# Substitutions in a nanobody designed against acylphosphatase

The target is acylphosphatase from Actinomycetes.

Target sequence: MIRVRAVVTGTVQGVGFRYATYREAQRLGLAGLVRNQADGGVEVEAEGDADAVGQLVTWLKAGPAHARVRQVRVSGREPRGDTGFEVEGDT

Starting nanobody (VHH), numbered sequentially along the chain: EVQLVESGGGLVQPGGSLTLSCAASGFTLSNRNMAWYRQAPGKKRELVAYILTIGLGVYMKSVKGRFTISRDNAKNSVYLQMNSLRAEDTAVYYCAALQPGSGGEYWGQGTLVTVSS

Computed backbone of the complex, before any changes:
Amino acid sequence: MIRVRAVVTGTVQGVGFRYATYREAQRLGLAGLVRNQADGGVEVEAEGDADAVGQLVTWLKAGPAHARVRQVRVSGREPRGDTGFEVEGDT
Amino acid sequence: EVQLVESGGGLVQPGGSLTLSCAASGFTLSNRNMAWYRQAPGKKRELVAYILTIGLGVYMKSVKGRFTISRDNAKNSVYLQMNSLRAEDTAVYYCAALQPGSGGEYWGQGTLVTVSS
Repeated sequence: MIRVRAVVTGTVQGVGFRYATYREAQRLGLAGLVRNQADGGVEVEAEGDADAVGQLVTWLKAGPAHARVRQVRVSGREPRGDTGFEVEGDT
Repeated sequence: EVQLVESGGGLVQPGGSLTLSCAASGFTLSNRNMAWYRQAPGKKRELVAYILTIGLGVYMKSVKGRFTISRDNAKNSVYLQMNSLRAEDTAVYYCAALQPGSGGEYWGQGTLVTVSS
């Protein structure tokens, strides 16, 4: 069980990035969250199996169609015991 | 037969540097997520840094900016470069190969790092 925080920069808001991240996290069995940042980036925290986290990070470097990912910055966090993956700011 | 052998521990002054090595046998190290853990006297073993199969090194807050994890596939080895060492970095450092859904599957014997004047 590991947890990462990934900050995604580029043209990544307004292109379905958070929803697509949620779908990918669900497919990989990961818990955590995704949210937009005020500076135009997307913040993802994901925890779970190390292979699954690695796959999510690789996916984030491409993102959904119409996104233009410039950079994905990753750092380690202590696992929190989240049981699901949440999209912040969607309602 | 799977073995992980750590080396490179020793006594160093605060602000100094050490490089820890972990040589793997019985498996291809590049196919595994690899981690360094440490255990200080009287404390629980804690994760320090790990390197994912995609080649990405990830660091816990306490060591980010000071430690670097790397892998040499030709030597089937993983390394931990430790810079700007502090007294609180004093611990036995363990190399581990991670397995899906759990912590370390294989562990080394540990190498002692002492940071002291």

All structures and effects are computed rather than measured, with each effect drawn from a comparison of predicted interfaces.

## Variant 1: I54S

Binder I54, in CDR2, rests against G54 and V57 on a target helix. With serine here, predicted binding is reduced, and the starting design remains the parent. The variant cannot be placed reliably on the target, possibly because a small polar side chain covers this nonpolar patch poorly.

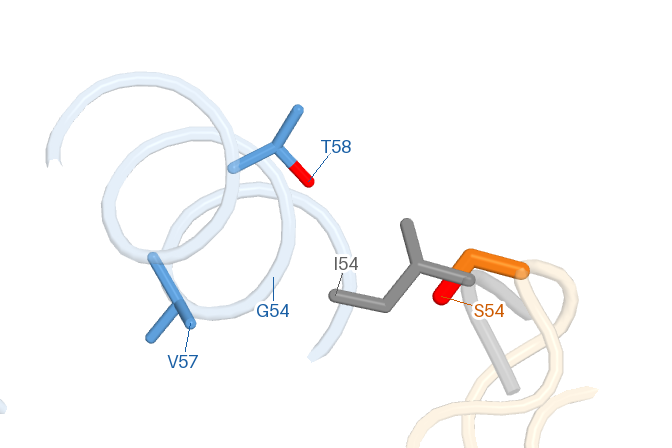
Binder I54S beside target G54, V57 and T58, with the old side chain gray, the new one orange and target residues blue. Throughout, dashed lines are the polar contacts of just the one model drawn; only those that persist from model to model count as bonds in the text.

## Variant 2: L52F + P100S

Binder L52 in CDR2 grazes target I2, A50 and G54, while P100 in CDR3 lightly contacts target D49 and D51. The variant is predicted to bind worse. Its binding geometry is uncertain, and the effects of the two substitutions cannot be separated.

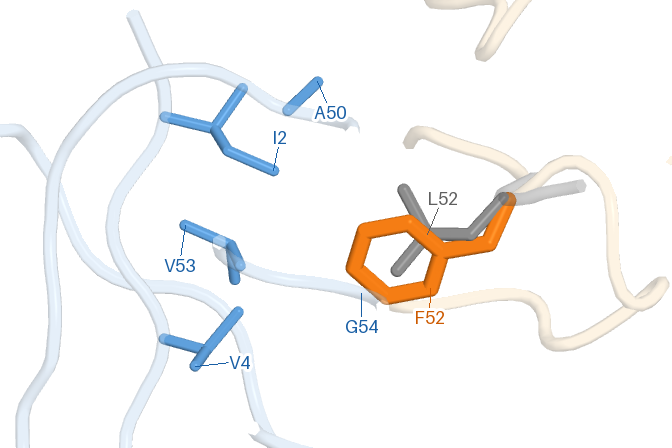
Binder L52F with target I2, V4, A50, V53 and G54.

## Variant 3: Y50V + S102Y

Binder Y50 in CDR2 lies against target I2, whereas S102 in CDR3 has no consistent partner. Predicted binding is reduced, and no dependable complex emerges. Valine may be too short to reach I2, although the added bulk in CDR3 could also be responsible.

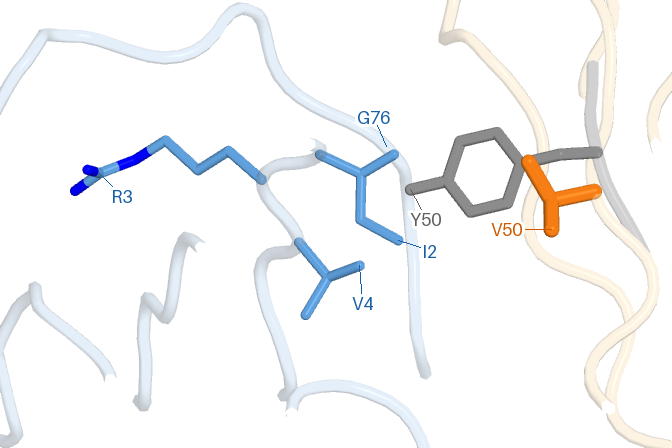
Binder Y50V with target I2, R3, V4 and G76.

## Variant 4: N33R + Y50W

Binder N33 in CDR1 contacts target A50 and hydrogen-bonds to D51, and binder Y50 meets target I2. This pair is predicted to bind more weakly. No clear arrangement is obtained. Arginine complements the charge of D51 but may be too long for the space asparagine occupies.

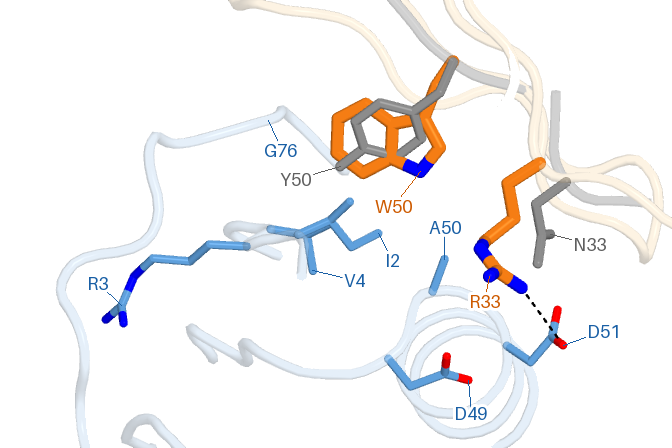
Binder N33R + Y50W with target I2, R3, V4, D49, A50, D51 and G76.

## Variant 5: I54Q + P100N

Amide side chains replace binder I54, which covers target G54 and V57, and P100, which skims target D49 and D51. Predicted binding is reduced, with the nanobody's placement unresolved. As with I54S, lost hydrophobic character is a plausible cause, though P100N may contribute.

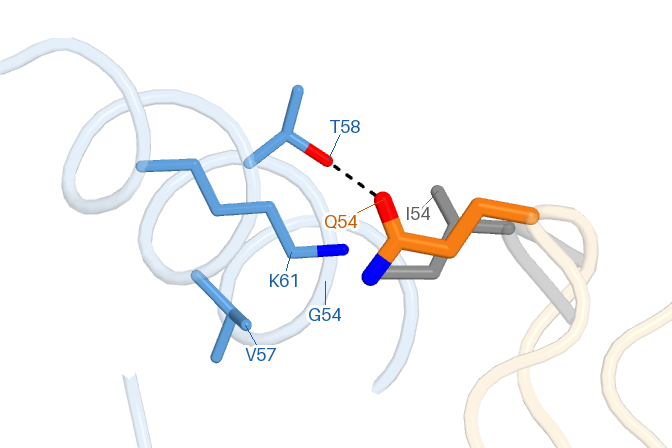
Binder I54Q with target G54, V57, T58 and K61.

## Variant 6: L52W + I54L

Binder L52 sits loosely by target I2, A50 and G54, and binder I54 contacts target G54 and V57. The variant is predicted to bind worse and has no well-defined orientation. Both positions stay hydrophobic, which suggests a problem of size or shape.

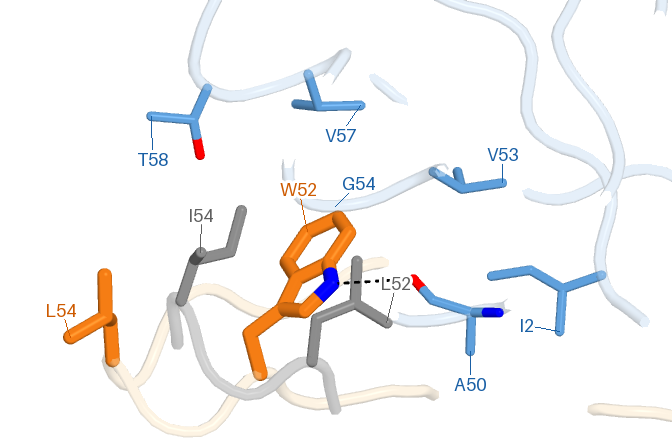
Binder L52W + I54L with target I2, A50, V53, G54, V57 and T58.

## Variant 7: T53K + P100S

Binder T53 in CDR2 only brushes target D51, as binder P100 does target D49 and D51. Predicted binding is greatly improved, and this variant becomes the parent. K53 forms a salt bridge with D51, while S100 remains in marginal contact. The new charge pair is a likely contributor, but neither substitution is tested alone.

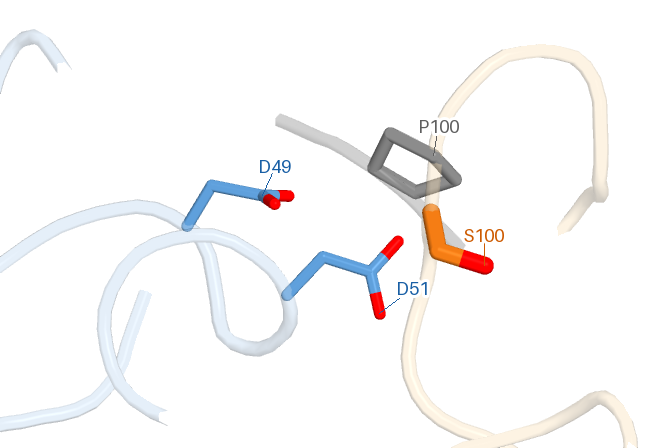
Binder P100S with target D49 and D51.

## Variant 8: I54L + L56W

In the new parent, binder I54 touches target G54, and L56, also in CDR2, leans on V74 in a target strand. The variant is predicted to bind much more weakly. Its contacts cannot be assigned with confidence. Tryptophan may crowd the strand, or leucine's different branching may fit the helix poorly.

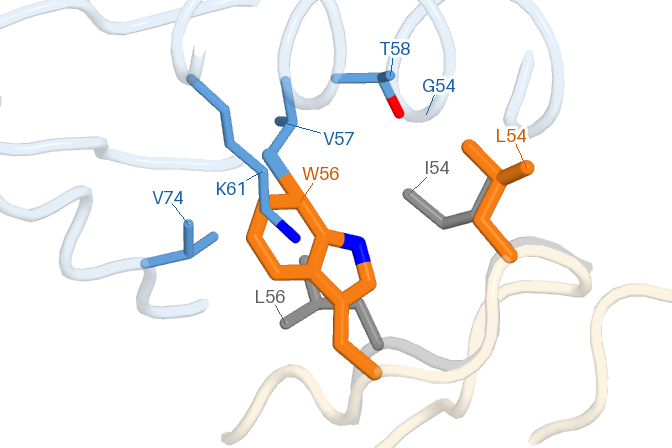
Binder I54L + L56W with target G54, V57, T58, K61 and V74.

## Variant 9: N33A

Binder N33 sits against target A50 and hydrogen-bonds to D51. Shortening it to alanine reduces predicted binding. A33 loses the hydrogen bond and scarcely reaches A50, suggesting that the amide helps hold the start of the target helix.

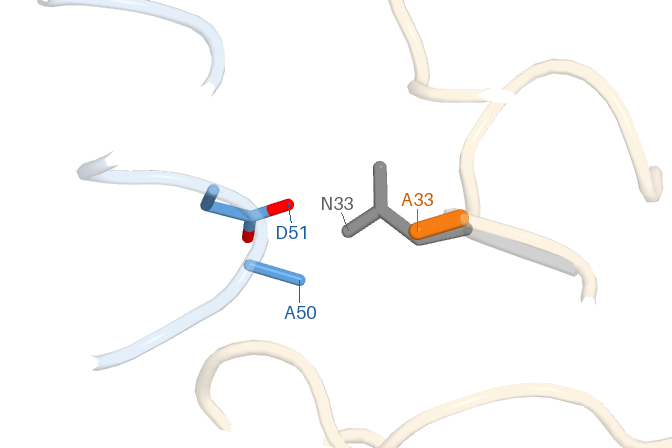
Binder N33A with target A50 and D51.

## Variant 10: L52F

Binder L52 makes only glancing contact with target I2, A50 and G54. With phenylalanine as the sole change, the nanobody is predicted to bind worse. F52 presses on target I2, V53 and G54, and binder Y50 gains target V4, but binder I54 and L56 lose their hold on target G54 and V74. The ring appears to fill space at the expense of neighboring CDR2 contacts.

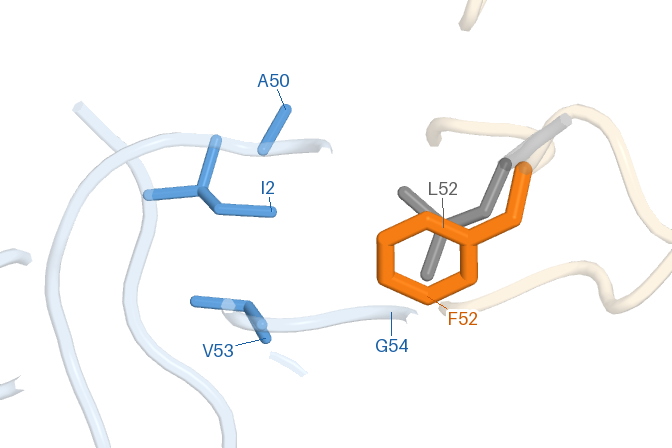
Binder L52F with target I2, A50, V53 and G54.

## Variant 11: G101S

Binder G101 in CDR3 has no persistent contact in the parent, although its backbone bonds to target D49 in the starting design. The serine variant is predicted to bind much more tightly and becomes the parent. S101 hydrogen-bonds to target D49 and D51 through both backbone and side chain, and binder S100 and S102 gain hydrogen bonds to D51. Serine adds a hydroxyl and is less flexible than glycine, which probably helps organize the loop around both carboxylates.

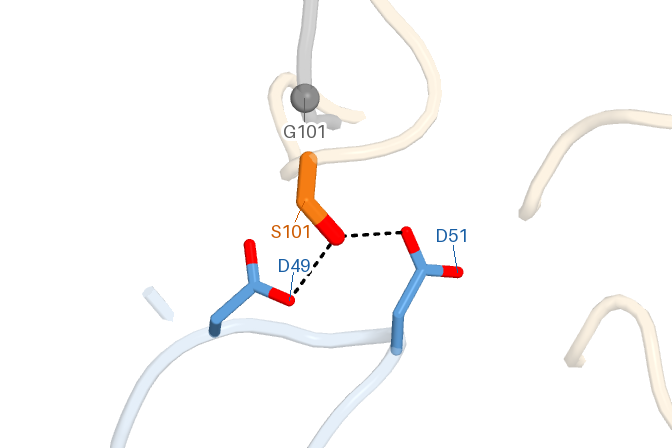
Binder G101S with target D49 and D51.

## Variant 12: L52F

In the parent carrying S101, binder L52 still only grazes target I2, A50 and G54. Predicted binding is greatly reduced by phenylalanine. F52 again engages target I2, V53 and G54, binder Y50 gains target V4 and a hydrogen bond to the R3 backbone, and binder L98 reaches target A50. However, binder I54 leaves the helix and S101 loses some of its hydrogen bonds, so the extra packing may come at the cost of the CDR3 network.

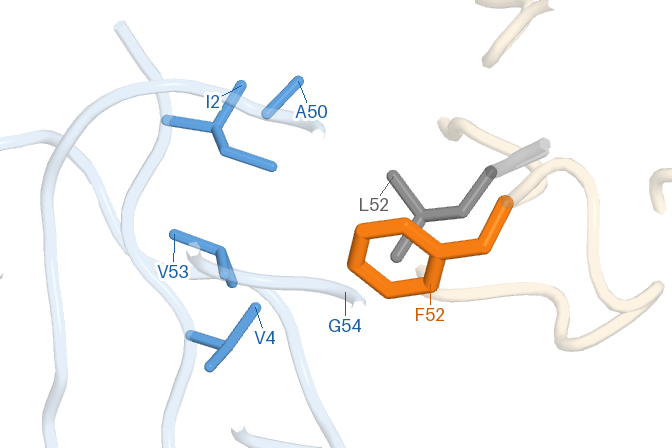
Binder L52F with target I2, V4, A50, V53 and G54.

## Variant 13: M34I + Q99R

Neither binder M34 in CDR1 nor Q99 in CDR3 contacts the target consistently. Predicted binding is essentially unchanged, and the parent is kept. I34 and R99 also stay out of the interface, suggesting that added positive charge does little without an acidic partner in reach.

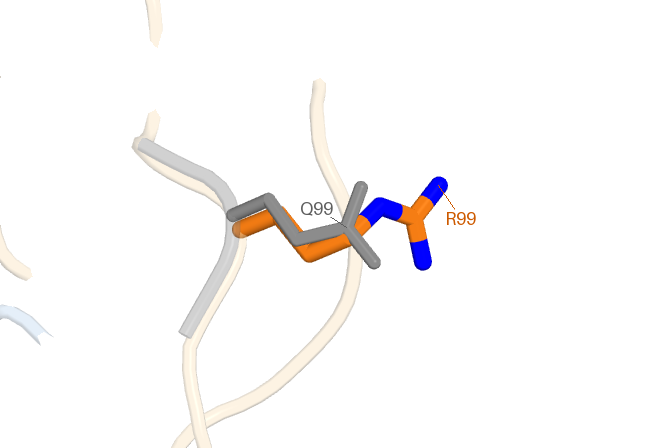
Binder Q99R, with no target residue near enough to draw.

## Variant 14: N33A + L52F

Binder N33 engages target A50 and D51, while L52 lightly meets target I2, A50 and G54. The variant is predicted to bind much worse. The contacts gained in variant 12 recur, but A33 cannot hydrogen-bond to D51. Binder I54 and K64 also lose target G54 and S75, respectively, and S101 loses a bond to D49. A smaller residue at position 33 evidently does not compensate for the larger ring.

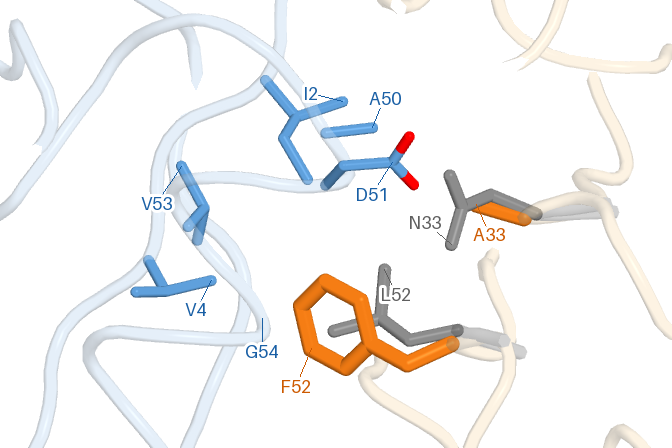
Binder N33A + L52F with target I2, V4, A50, D51, V53 and G54.

## Variant 15: Y50W

Binder Y50 rests on target I2. Tryptophan alone sharply reduces predicted binding. W50 contacts both I2 and target G76, but binder S101 loses its backbone hydrogen bond to target D51. Next to binder L52, the larger ring may shift the nanobody enough to strain the CDR3 contacts.

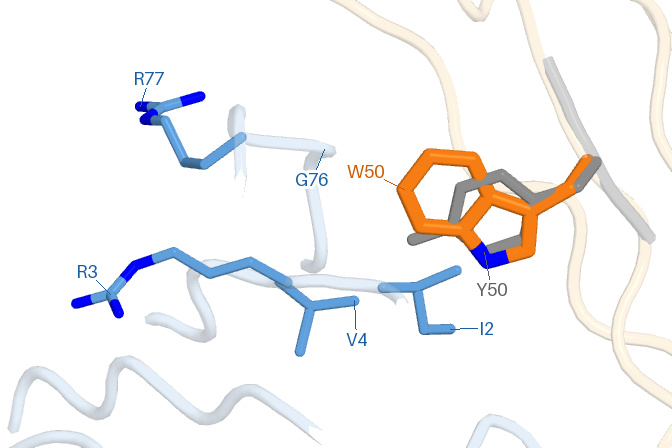
Binder Y50W with target I2, R3, V4, G76 and R77.

## Variant 16: V58S

Binder V58 in CDR2 lies along target strand residues V74 and S75. The variant is predicted to bind far more weakly, and no reliable placement is found. Valine is nonpolar and favors an extended backbone, so serine may weaken both the packing and the adjacent backbone pairing with the strand.

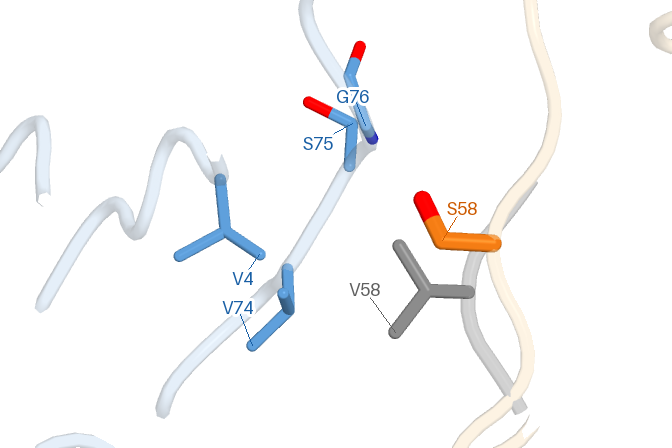
Binder V58S with target V4, V74, S75 and G76.

## Variant 17: Y50W + L52F

Binder Y50 contacts target I2, and L52 brushes target I2, A50 and G54. Predicted binding is improved, although each substitution alone greatly reduces it in the same parent, and the pair is carried forward. W50 covers target I2, V4 and G76, while F52 covers I2, V53 and G54. Binder L98 gains target A50, and binder I54 loses target G54. The rings probably fit jointly between the target's helix and strands, since W50 reaches V4 here but not beside L52.

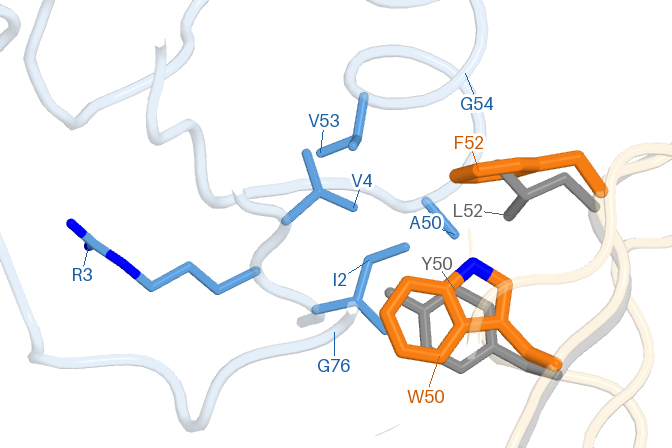
Binder Y50W + L52F with target I2, R3, V4, A50, V53, G54 and G76.

## Variant 18: Y59D

Binder Y59 in CDR2 shares a backbone-to-backbone hydrogen bond with target G76. Aspartate leaves predicted binding about the same and is not adopted. The bond persists, which likely explains the tolerance, although binder K64 and L98 lose contact with target S75 and A50.

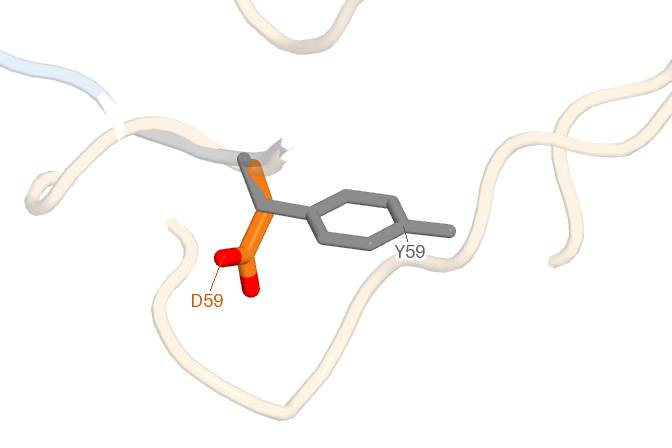
Binder Y59D, with no target residue near enough to draw.

## Variant 19: F52I + S100E

Binder F52 sits against target I2, V53 and G54, while S100 touches and hydrogen-bonds to target D51. Predicted binding is greatly reduced, and the complex is poorly defined. Glutamate may repel target D49 and D51, and isoleucine may undo the aromatic pairing, but their contributions are not separated.

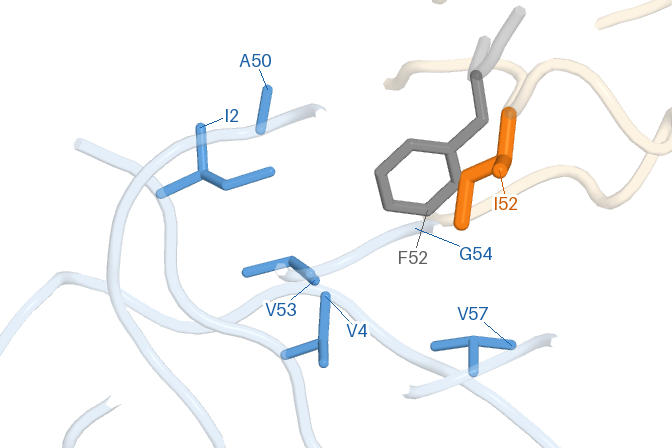
Binder F52I with target I2, V4, A50, V53, G54 and V57.

## Final design: Y50W + L52F + T53K + P100S + G101S

Variant 17 is the best design overall and is predicted to bind much more tightly than the starting nanobody, with a confidently modelled interface.

Final sequence: EVQLVESGGGLVQPGGSLTLSCAASGFTLSNRNMAWYRQAPGKKRELVAWIFKIGLGVYMKSVKGRFTISRDNAKNSVYLQMNSLRAEDTAVYYCAALQSSSGGEYWGQGTLVTVSS

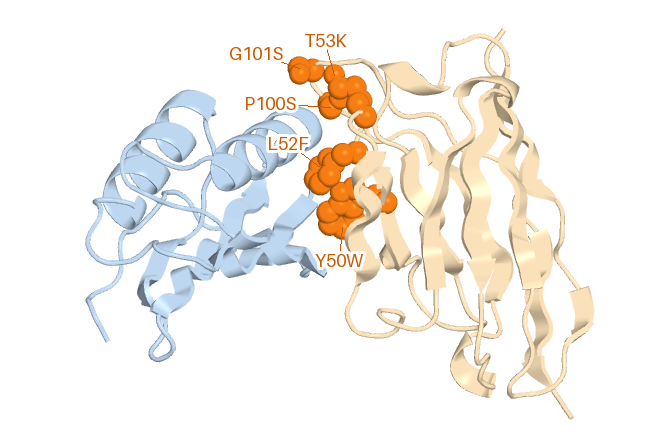
The final complex, with the target pale blue, the binder pale orange and side chains that differ from the start as orange spheres.

## What the predictions favor

At target D49 and D51, the predictions favor hydrogen-bond donors and a well-placed positive charge: binder N33, K53 and the serines at positions 100 to 102. Over the nonpolar surface formed by target I2, V4, V53 and G54, they favor the aromatic residues W50 and F52, introduced together.

Along target V74 to E78, the favored design keeps aliphatic side chains at binder L56 and V58, with framework M60, K61 and K64 adding contacts. Binder position 59 bonds through its backbone and tolerates aspartate.

The predictions argue against removing the binder's N33 amide, placing serine at position 54 or 58, and introducing either W50 or F52 without the other. Tryptophan at position 56 and an acidic residue at position 100 also look unfavorable, although that evidence comes only from paired substitutions.